# Designing a minibinder against an Acholeplasmataceae phosphoesterase

Target, a phosphoesterase from Acholeplasmataceae: MRLLITGDIHGKRELLLNIVKKEQPFDLHLNTGDLGIDIKTIEQTKMIAVKGNNDVYFDLPTERIIEFDGKRILLTHGHLQNVKYGLTELIELAKEANADICIFGHTHDAFYKVIDHITFINPGSLTGYKEKSYAIYELEKVSFMYVD

Starting binder: QNLENLKYDQDGFYEAIQTGNEDIAVEYLKYLLKYVSEEDLLKQFRQMDPDVARFMMSAYFRALREAAQ

Predicted starting complex, target first:
Amino acid sequence: MRLLITGDIHGKRELLLNIVKKEQPFDLHLNTGDLGIDIKTIEQTKMIAVKGNNDVYFDLPTERIIEFDGKRILLTHGHLQNVKYGLTELIELAKEANADICIFGHTHDAFYKVIDHITFINPGSLTGYKEKSYAIYELEKVSFMYVD
Amino acid sequence: QNLENLKYDQDGFYEAIQTGNEDIAVEYLKYLLKYVSEEDLLKQFRQMDPDVARFMMSAYFRALREAAQ
């Protein structure tokens, strides 16, 4: 299983398209929200996305449970779990969901940790003055890719 | 008229926010208010980043004024 994990795009359309092209092939593209891009680009990148705090798209859910290749994946933006103030609520949600992997965003910080046998991943952000990043999950390993 | 594009057109909202085009945001908000309660819409605005929330609140109040005419 090879997952492309992006999030907090904030309108960086061309950067996202370049990442998706570069990282082919992958099994799923998972996106944590705060998109700021057009529907055509969302469709072109084949993302499975959730609604972030700046998204007003009512057709996007606030969270998803994805079962793929024997893994149960919780995908959420994290703003409803107050992730800027700590991971307690997110950890509780992931445990209640029986997740193997919890993918979140919102903080704009690349993050990887195993907590209570659950793999927590934040891909970081494609915007701002910090290092821009995305994540690859493959062979039960998380790699962060940094972009300009 | 392109009602279908206004109804669920996230591209219109995306363009409005990125360019600061209040006219597009107002028309989209007038449409959304037919299907989404004011309470739910304002709840979403409170979760937005402050600069985005200010833009959306300005467009929202304008949409209400124009609907009252």

All structures and binding effects described here came from computation, and none was measured.

1. The outcome of Q10L was no real change in predicted binding. The swap replaced a polar amide with a hydrophobic side chain in the binder's first helix. Neither version could be placed reliably on the target, so there were no contacts to compare, and the starting design stayed.

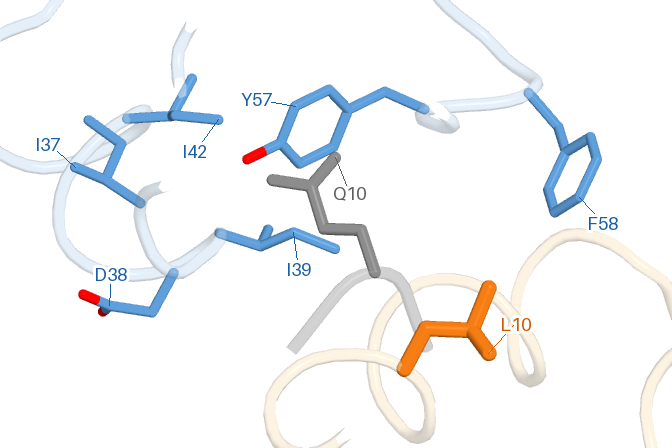
Q10L is shown with the old side chain in gray, the new one in orange, and target residues including I37, I39 and Y57 in blue. Dashes in these pictures mark polar contacts in a single prediction; the text follows the consensus of the predictions, so the two can differ.

2. With F13Q+Q44K, the binder was predicted to be looser than the starting design. Helix 1 lost an aromatic ring and helix 3 gained a positive charge. The binder's placement remained uncertain, so contacts could not explain the loss. Both swaps were dropped.

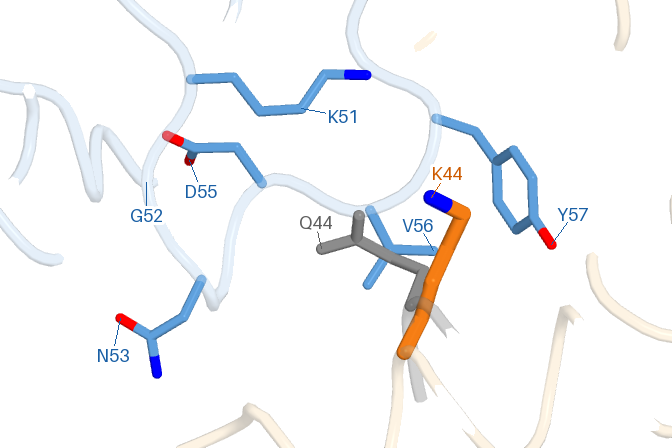
Q44K is shown near target K51, G52, N53 and D55.

3. Variant Q10P+D40R showed a gain in computed affinity and became the best design so far. The binder now took up a defined position. R40, in helix 3, hydrogen-bonded to the backbone of target F58, despite lying near the positive charge of target K51. P10 had no consistent partner, although proline can stiffen the start of a helix. Either swap could have contributed.

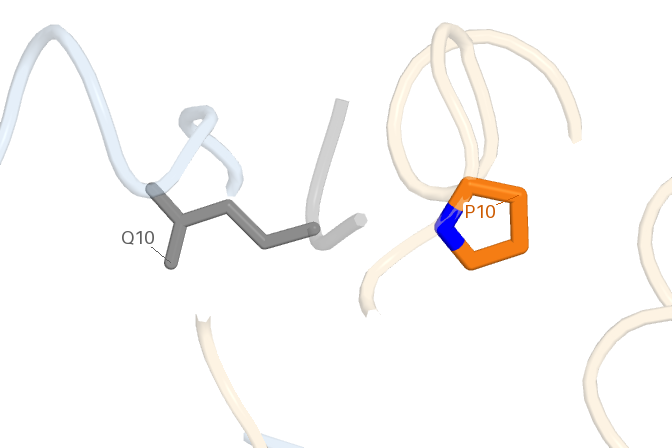
Q10P is shown with the old binder laid onto the new pose and no target residue near enough to draw.

4. Put simply, D11G made the binder stick much more tightly in the prediction. D11, in helix 1, had made no lasting contact, whereas G11 formed a backbone-to-backbone hydrogen bond with target I37. Binder D9 also settled against target D38 and bonded to the backbone of target I39, while binder Y14 left target Y57 and bonded to the backbone of target H10. Removing a charged side chain probably let the two main chains approach closely. This became the best design so far.

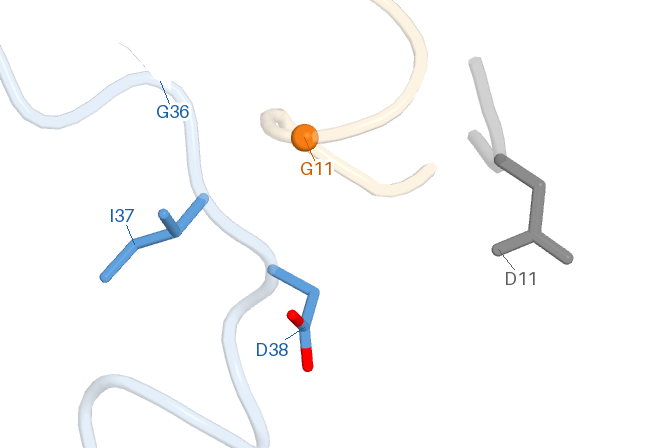
D11G is shown beside target G36, I37 and D38, with the old binder laid onto the new pose.

5. The outcome of L32F+L41M+M56W was a large loss of predicted binding. F32 in helix 2 pressed more fully against target F58, M41 in helix 3 kept contact with that ring, and W56 in helix 4 newly reached target V56. However, the binder shifted and G11 lost its bond to target I37. The added bulk may have pushed it out of register. None of these swaps was kept.

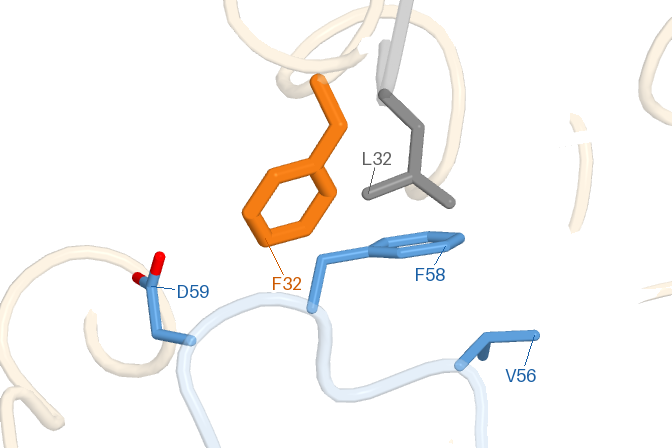
L32F is shown with target V56, F58 and D59.

6. Y8F left the modelled binder far looser than the best design so far, and was set aside. Y8, in the loop before helix 1, had no regular contact, and F8 only grazed target I39. Yet binder D9, G11 and Y14 all lost their hydrogen bonds to the target backbone. The local contacts did not explain why removing one hydroxyl had such reach.

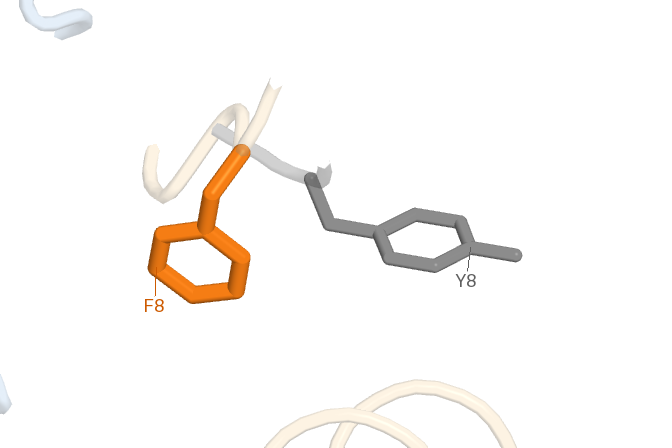
Y8F is shown with no target residue close enough to draw.

7. Variant Y35R+Q44E showed a large loss in computed affinity and was discarded. Position 35, in helix 2, engaged the target in neither form. Binder Q44 had hydrogen-bonded to target K51 and the backbones of target G52, N53 and D55, while E44 made only a salt bridge to K51. An amide both donates and accepts hydrogen bonds, whereas a carboxylate only accepts, which plausibly broke this network.

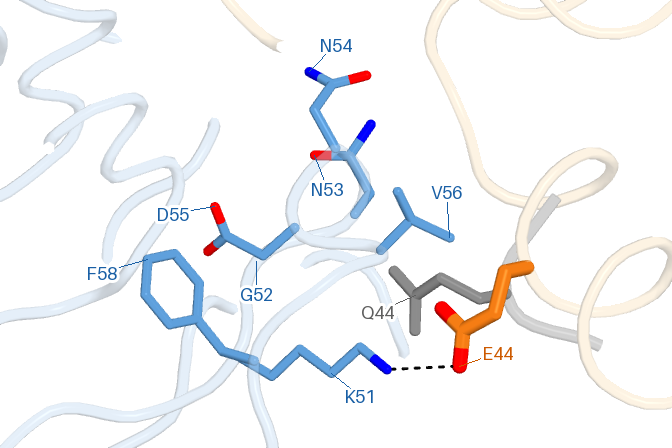
Q44E is shown among target K51, G52, N53, D55 and F58.

8. G11A+Y14W was predicted to make the binder stick less tightly. A11 touched target I37 and D38 but lacked glycine's backbone bond, suggesting that even a methyl group held the chains apart. W14, in helix 1, preserved tyrosine's bond to target H10 and its packing with target H10 and G36, though not with target G11. The pair was not carried forward.

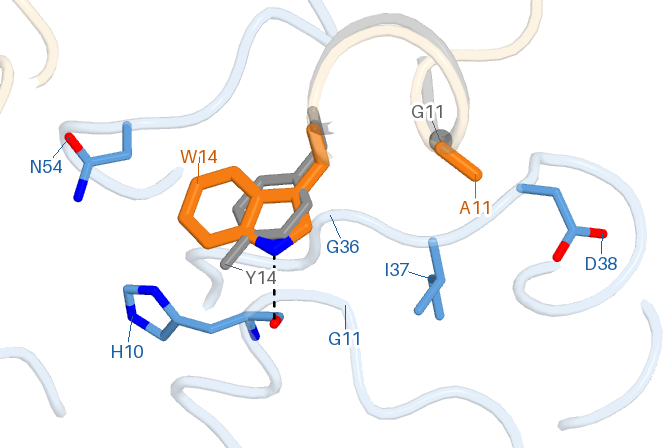
Y14W and G11A are shown with target H10, G36, I37 and D38.

9. The outcome of D9N+P10I+D49N was a large drop in predicted binding, so all three were dropped. N9 lost the loop's contacts with target D38 and I39, and I10 retained target Y57 but not I39. In the loop after helix 3, N49 lost the side-chain bond to target N54. The binder shifted, and no single swap could be blamed.

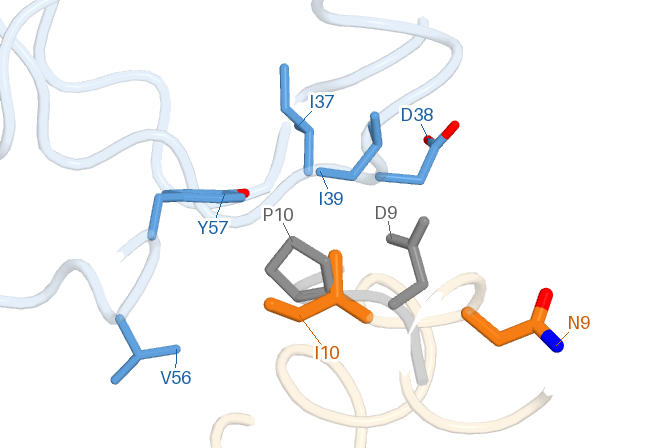
P10I and D9N are shown near target D38, I39 and Y57.

10. With L3I+E4D+L41A, the binder was expected to be looser than the best design so far. In the opening loop, I3 found target I42, but D4 sat near the similarly negative target E43. A41 barely reached target F58, against which leucine had rested. Repulsion and poorer packing may both have mattered, and the binder moved, losing the G11 and Y14 bonds. The swaps were not kept.

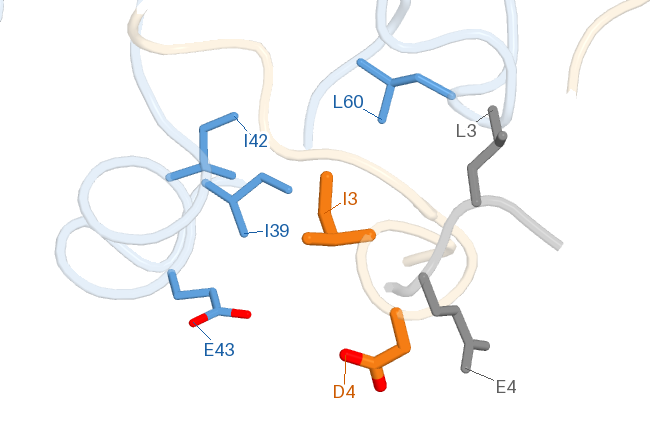
L3I and E4D are shown near target I42 and E43, with the old binder laid onto the new pose.

11. Variant L3E+D49E lost a great deal of modelled affinity and was set aside. Position 3 remained without a stable partner. Binder D49 had hydrogen-bonded to target N53 and N54, and E49 exchanged those bonds for a salt bridge with target K84. Glutamate carries the same charge on a longer arm, so reach probably mattered here.

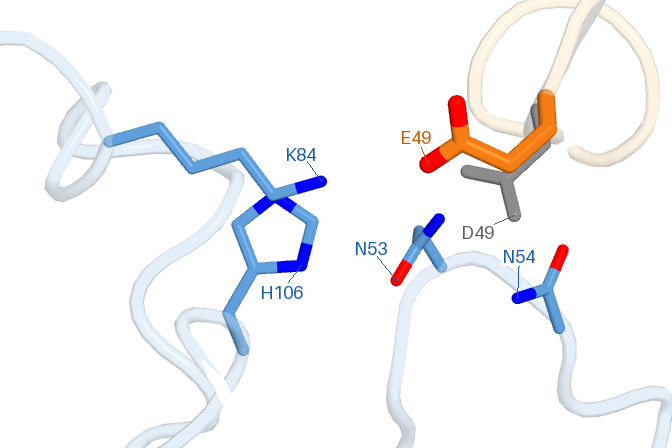
D49E is shown with target N53, N54, K84 and H106.

12. In short, D9T+Y14W+Q44E made the binder stick far less tightly in the prediction, and it was discarded. All three original residues had hydrogen-bonded to the target backbone, and the variant could not be placed with confidence. Q44E was a reasonable suspect after design 7, but it was never tested alone.

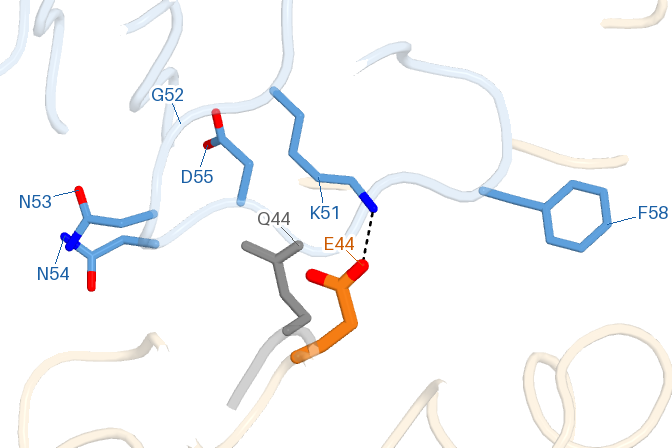
Q44E is shown alongside target K51, N53, D55 and F58.

13. The outcome of L6F was a loss of predicted binding, so leucine stayed. Neither side chain at this loop position held a contact with the target, yet binder G11 and Y14 lost their bonds to target I37 and H10. The contacts gave no direct reason for this.

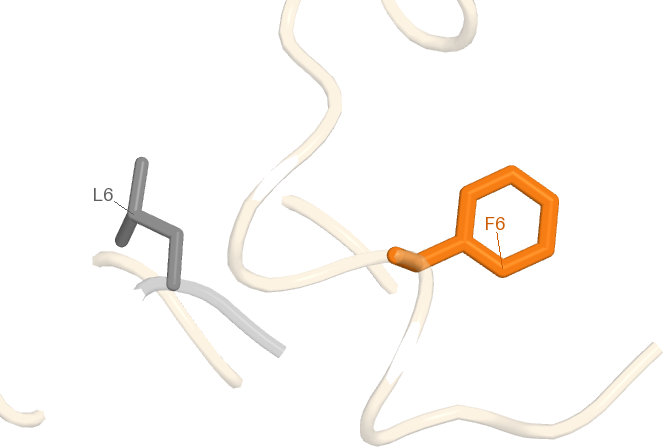
L6F is shown with the old binder laid onto the new pose and no target residue within drawing range.

14. L3H+G11L+Y28V was computed to be far looser than the best design so far, and was dropped. H3, like L3, found no partner. L11 leaned on target D38 instead of bonding to target I37, again suggesting little room for a side chain. The shorter V28, in helix 2, lost tyrosine's contact with target V56, and the binder shifted.

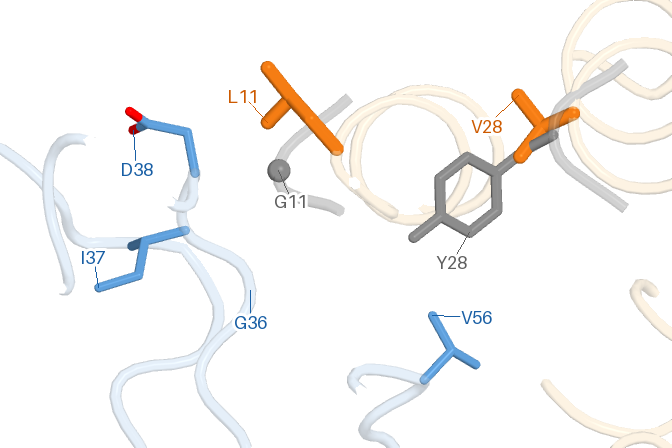
G11L and Y28V are shown with target G36, I37, D38 and V56.

15. Variant L6Q showed a loss in predicted affinity and was not kept. Q6 gained a contact with target I39, but binder G11 and Y14 lost their hydrogen bonds, and binder D9 lay near the like charge of target D38. The new loop contact apparently did not make up for these changes.

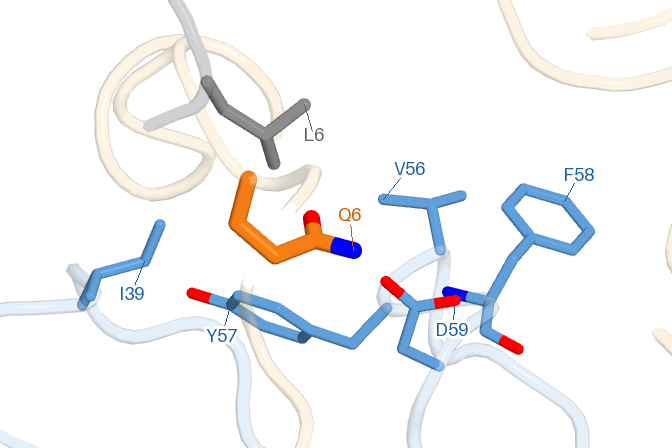
L6Q is shown near target I39, Y57 and F58.

16. Put simply, R40I made the modelled binder stick far less tightly. Isoleucine still lay against target F58, but its hydrocarbon side chain could not replace arginine's hydrogen bond to that residue's backbone. Because the swap came alone, it suggested that packing was not enough at this position. R40 stayed.

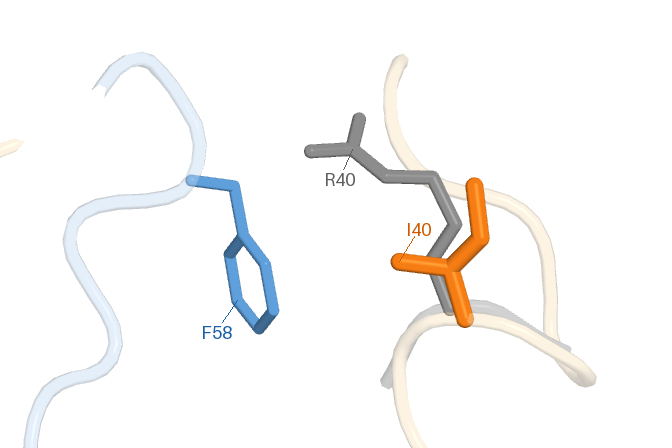
R40I is shown beside target F58.

17. The outcome of M48R+M56R was a large loss of computed binding, and both swaps were dropped. M48, in the loop after helix 3, had rested against target N54, while M56 had no persistent contact. The variant had no reliable placement. Two new positive charges might have disturbed the interface or the binder's own fold.

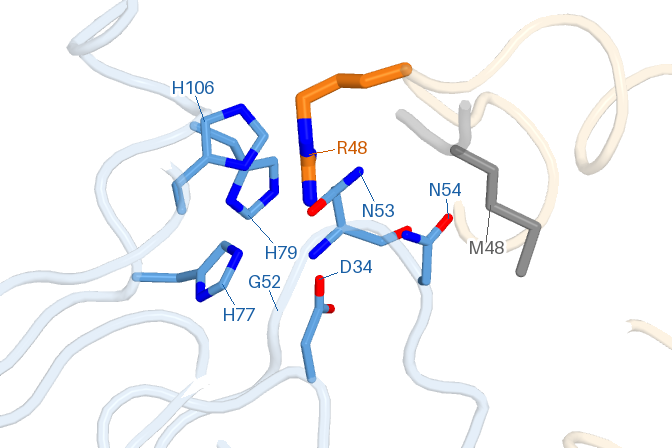
M48R is shown near target N53, N54 and H79, with the variant laid onto the earlier design's pose.

18. With Y8F+F13M+Y14W, the binder was predicted to be tighter than the best design so far, and all three swaps were kept. F8 now packed against target Y57, and M13 maintained phenylalanine's contact with target V56. W14, whose ring NH can donate a hydrogen bond as tyrosine's hydroxyl does, retained the bond to target H10. Binder D9 lost its bond to target I39. Y8F had fared badly alone, so its effect seemed to depend on its neighbours, and no one swap could take the credit.

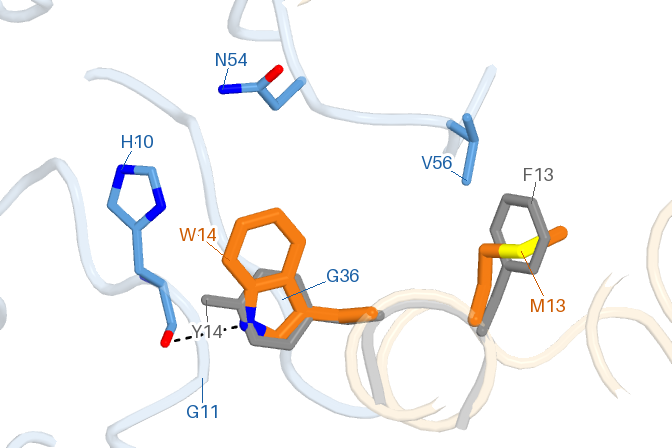
Y14W and F13M are shown with target H10, G36 and V56.

The best design overall was design 18, which carried Y8F+Q10P+D11G+F13M+Y14W+D40R and was predicted to bind far better than the starting binder.

Final binder: QNLENLKFDPGGMWEAIQTGNEDIAVEYLKYLLKYVSEERLLKQFRQMDPDVARFMMSAYFRALREAAQ

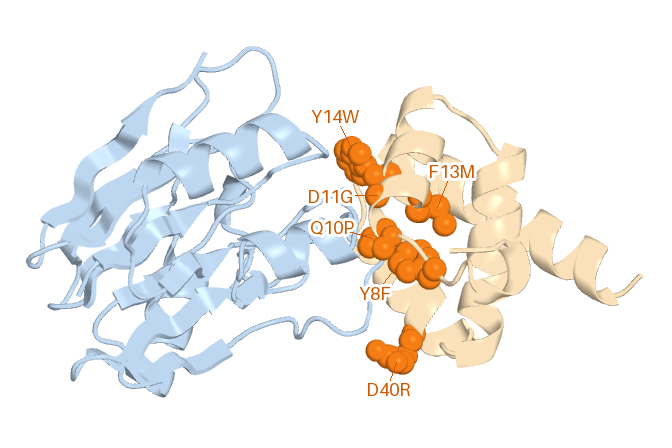
The final complex is shown with the target in pale blue, the binder in pale orange, and the side chains that differ from the start as orange spheres.

The predictions favored a binder that hydrogen-bonded to the target's backbone in two patches. In the first, glycine at binder position 11 bonded to target I37, which aspartate, alanine and leucine did not. An aromatic hydrogen-bond donor at position 14, tyrosine or tryptophan, engaged target H10. In the second, the favored residues were glutamine at 44 for target K51, G52, N53 and D55, the short aspartate at 49 for target N53 and N54, and arginine at 40 for the backbone of target F58. Binder Q47 and M48 added contacts with target N53, H79 and N54.

Around these bonds, the predictions favored hydrophobic packing: binder F8 and P10 on target Y57, binder M13 on target V56, and binder L32, V36 and L41 on target F58. F8 was favored only together with M13 and W14. The changes to avoid were a side chain at 11, a purely hydrophobic one at 40 and, judging from combined swaps, extra bulk near target V56 and F58 or a lone salt bridge in place of the hydrogen bonds at 44 or 49. Even loop positions without target contacts, such as 6, could not be assumed free to change.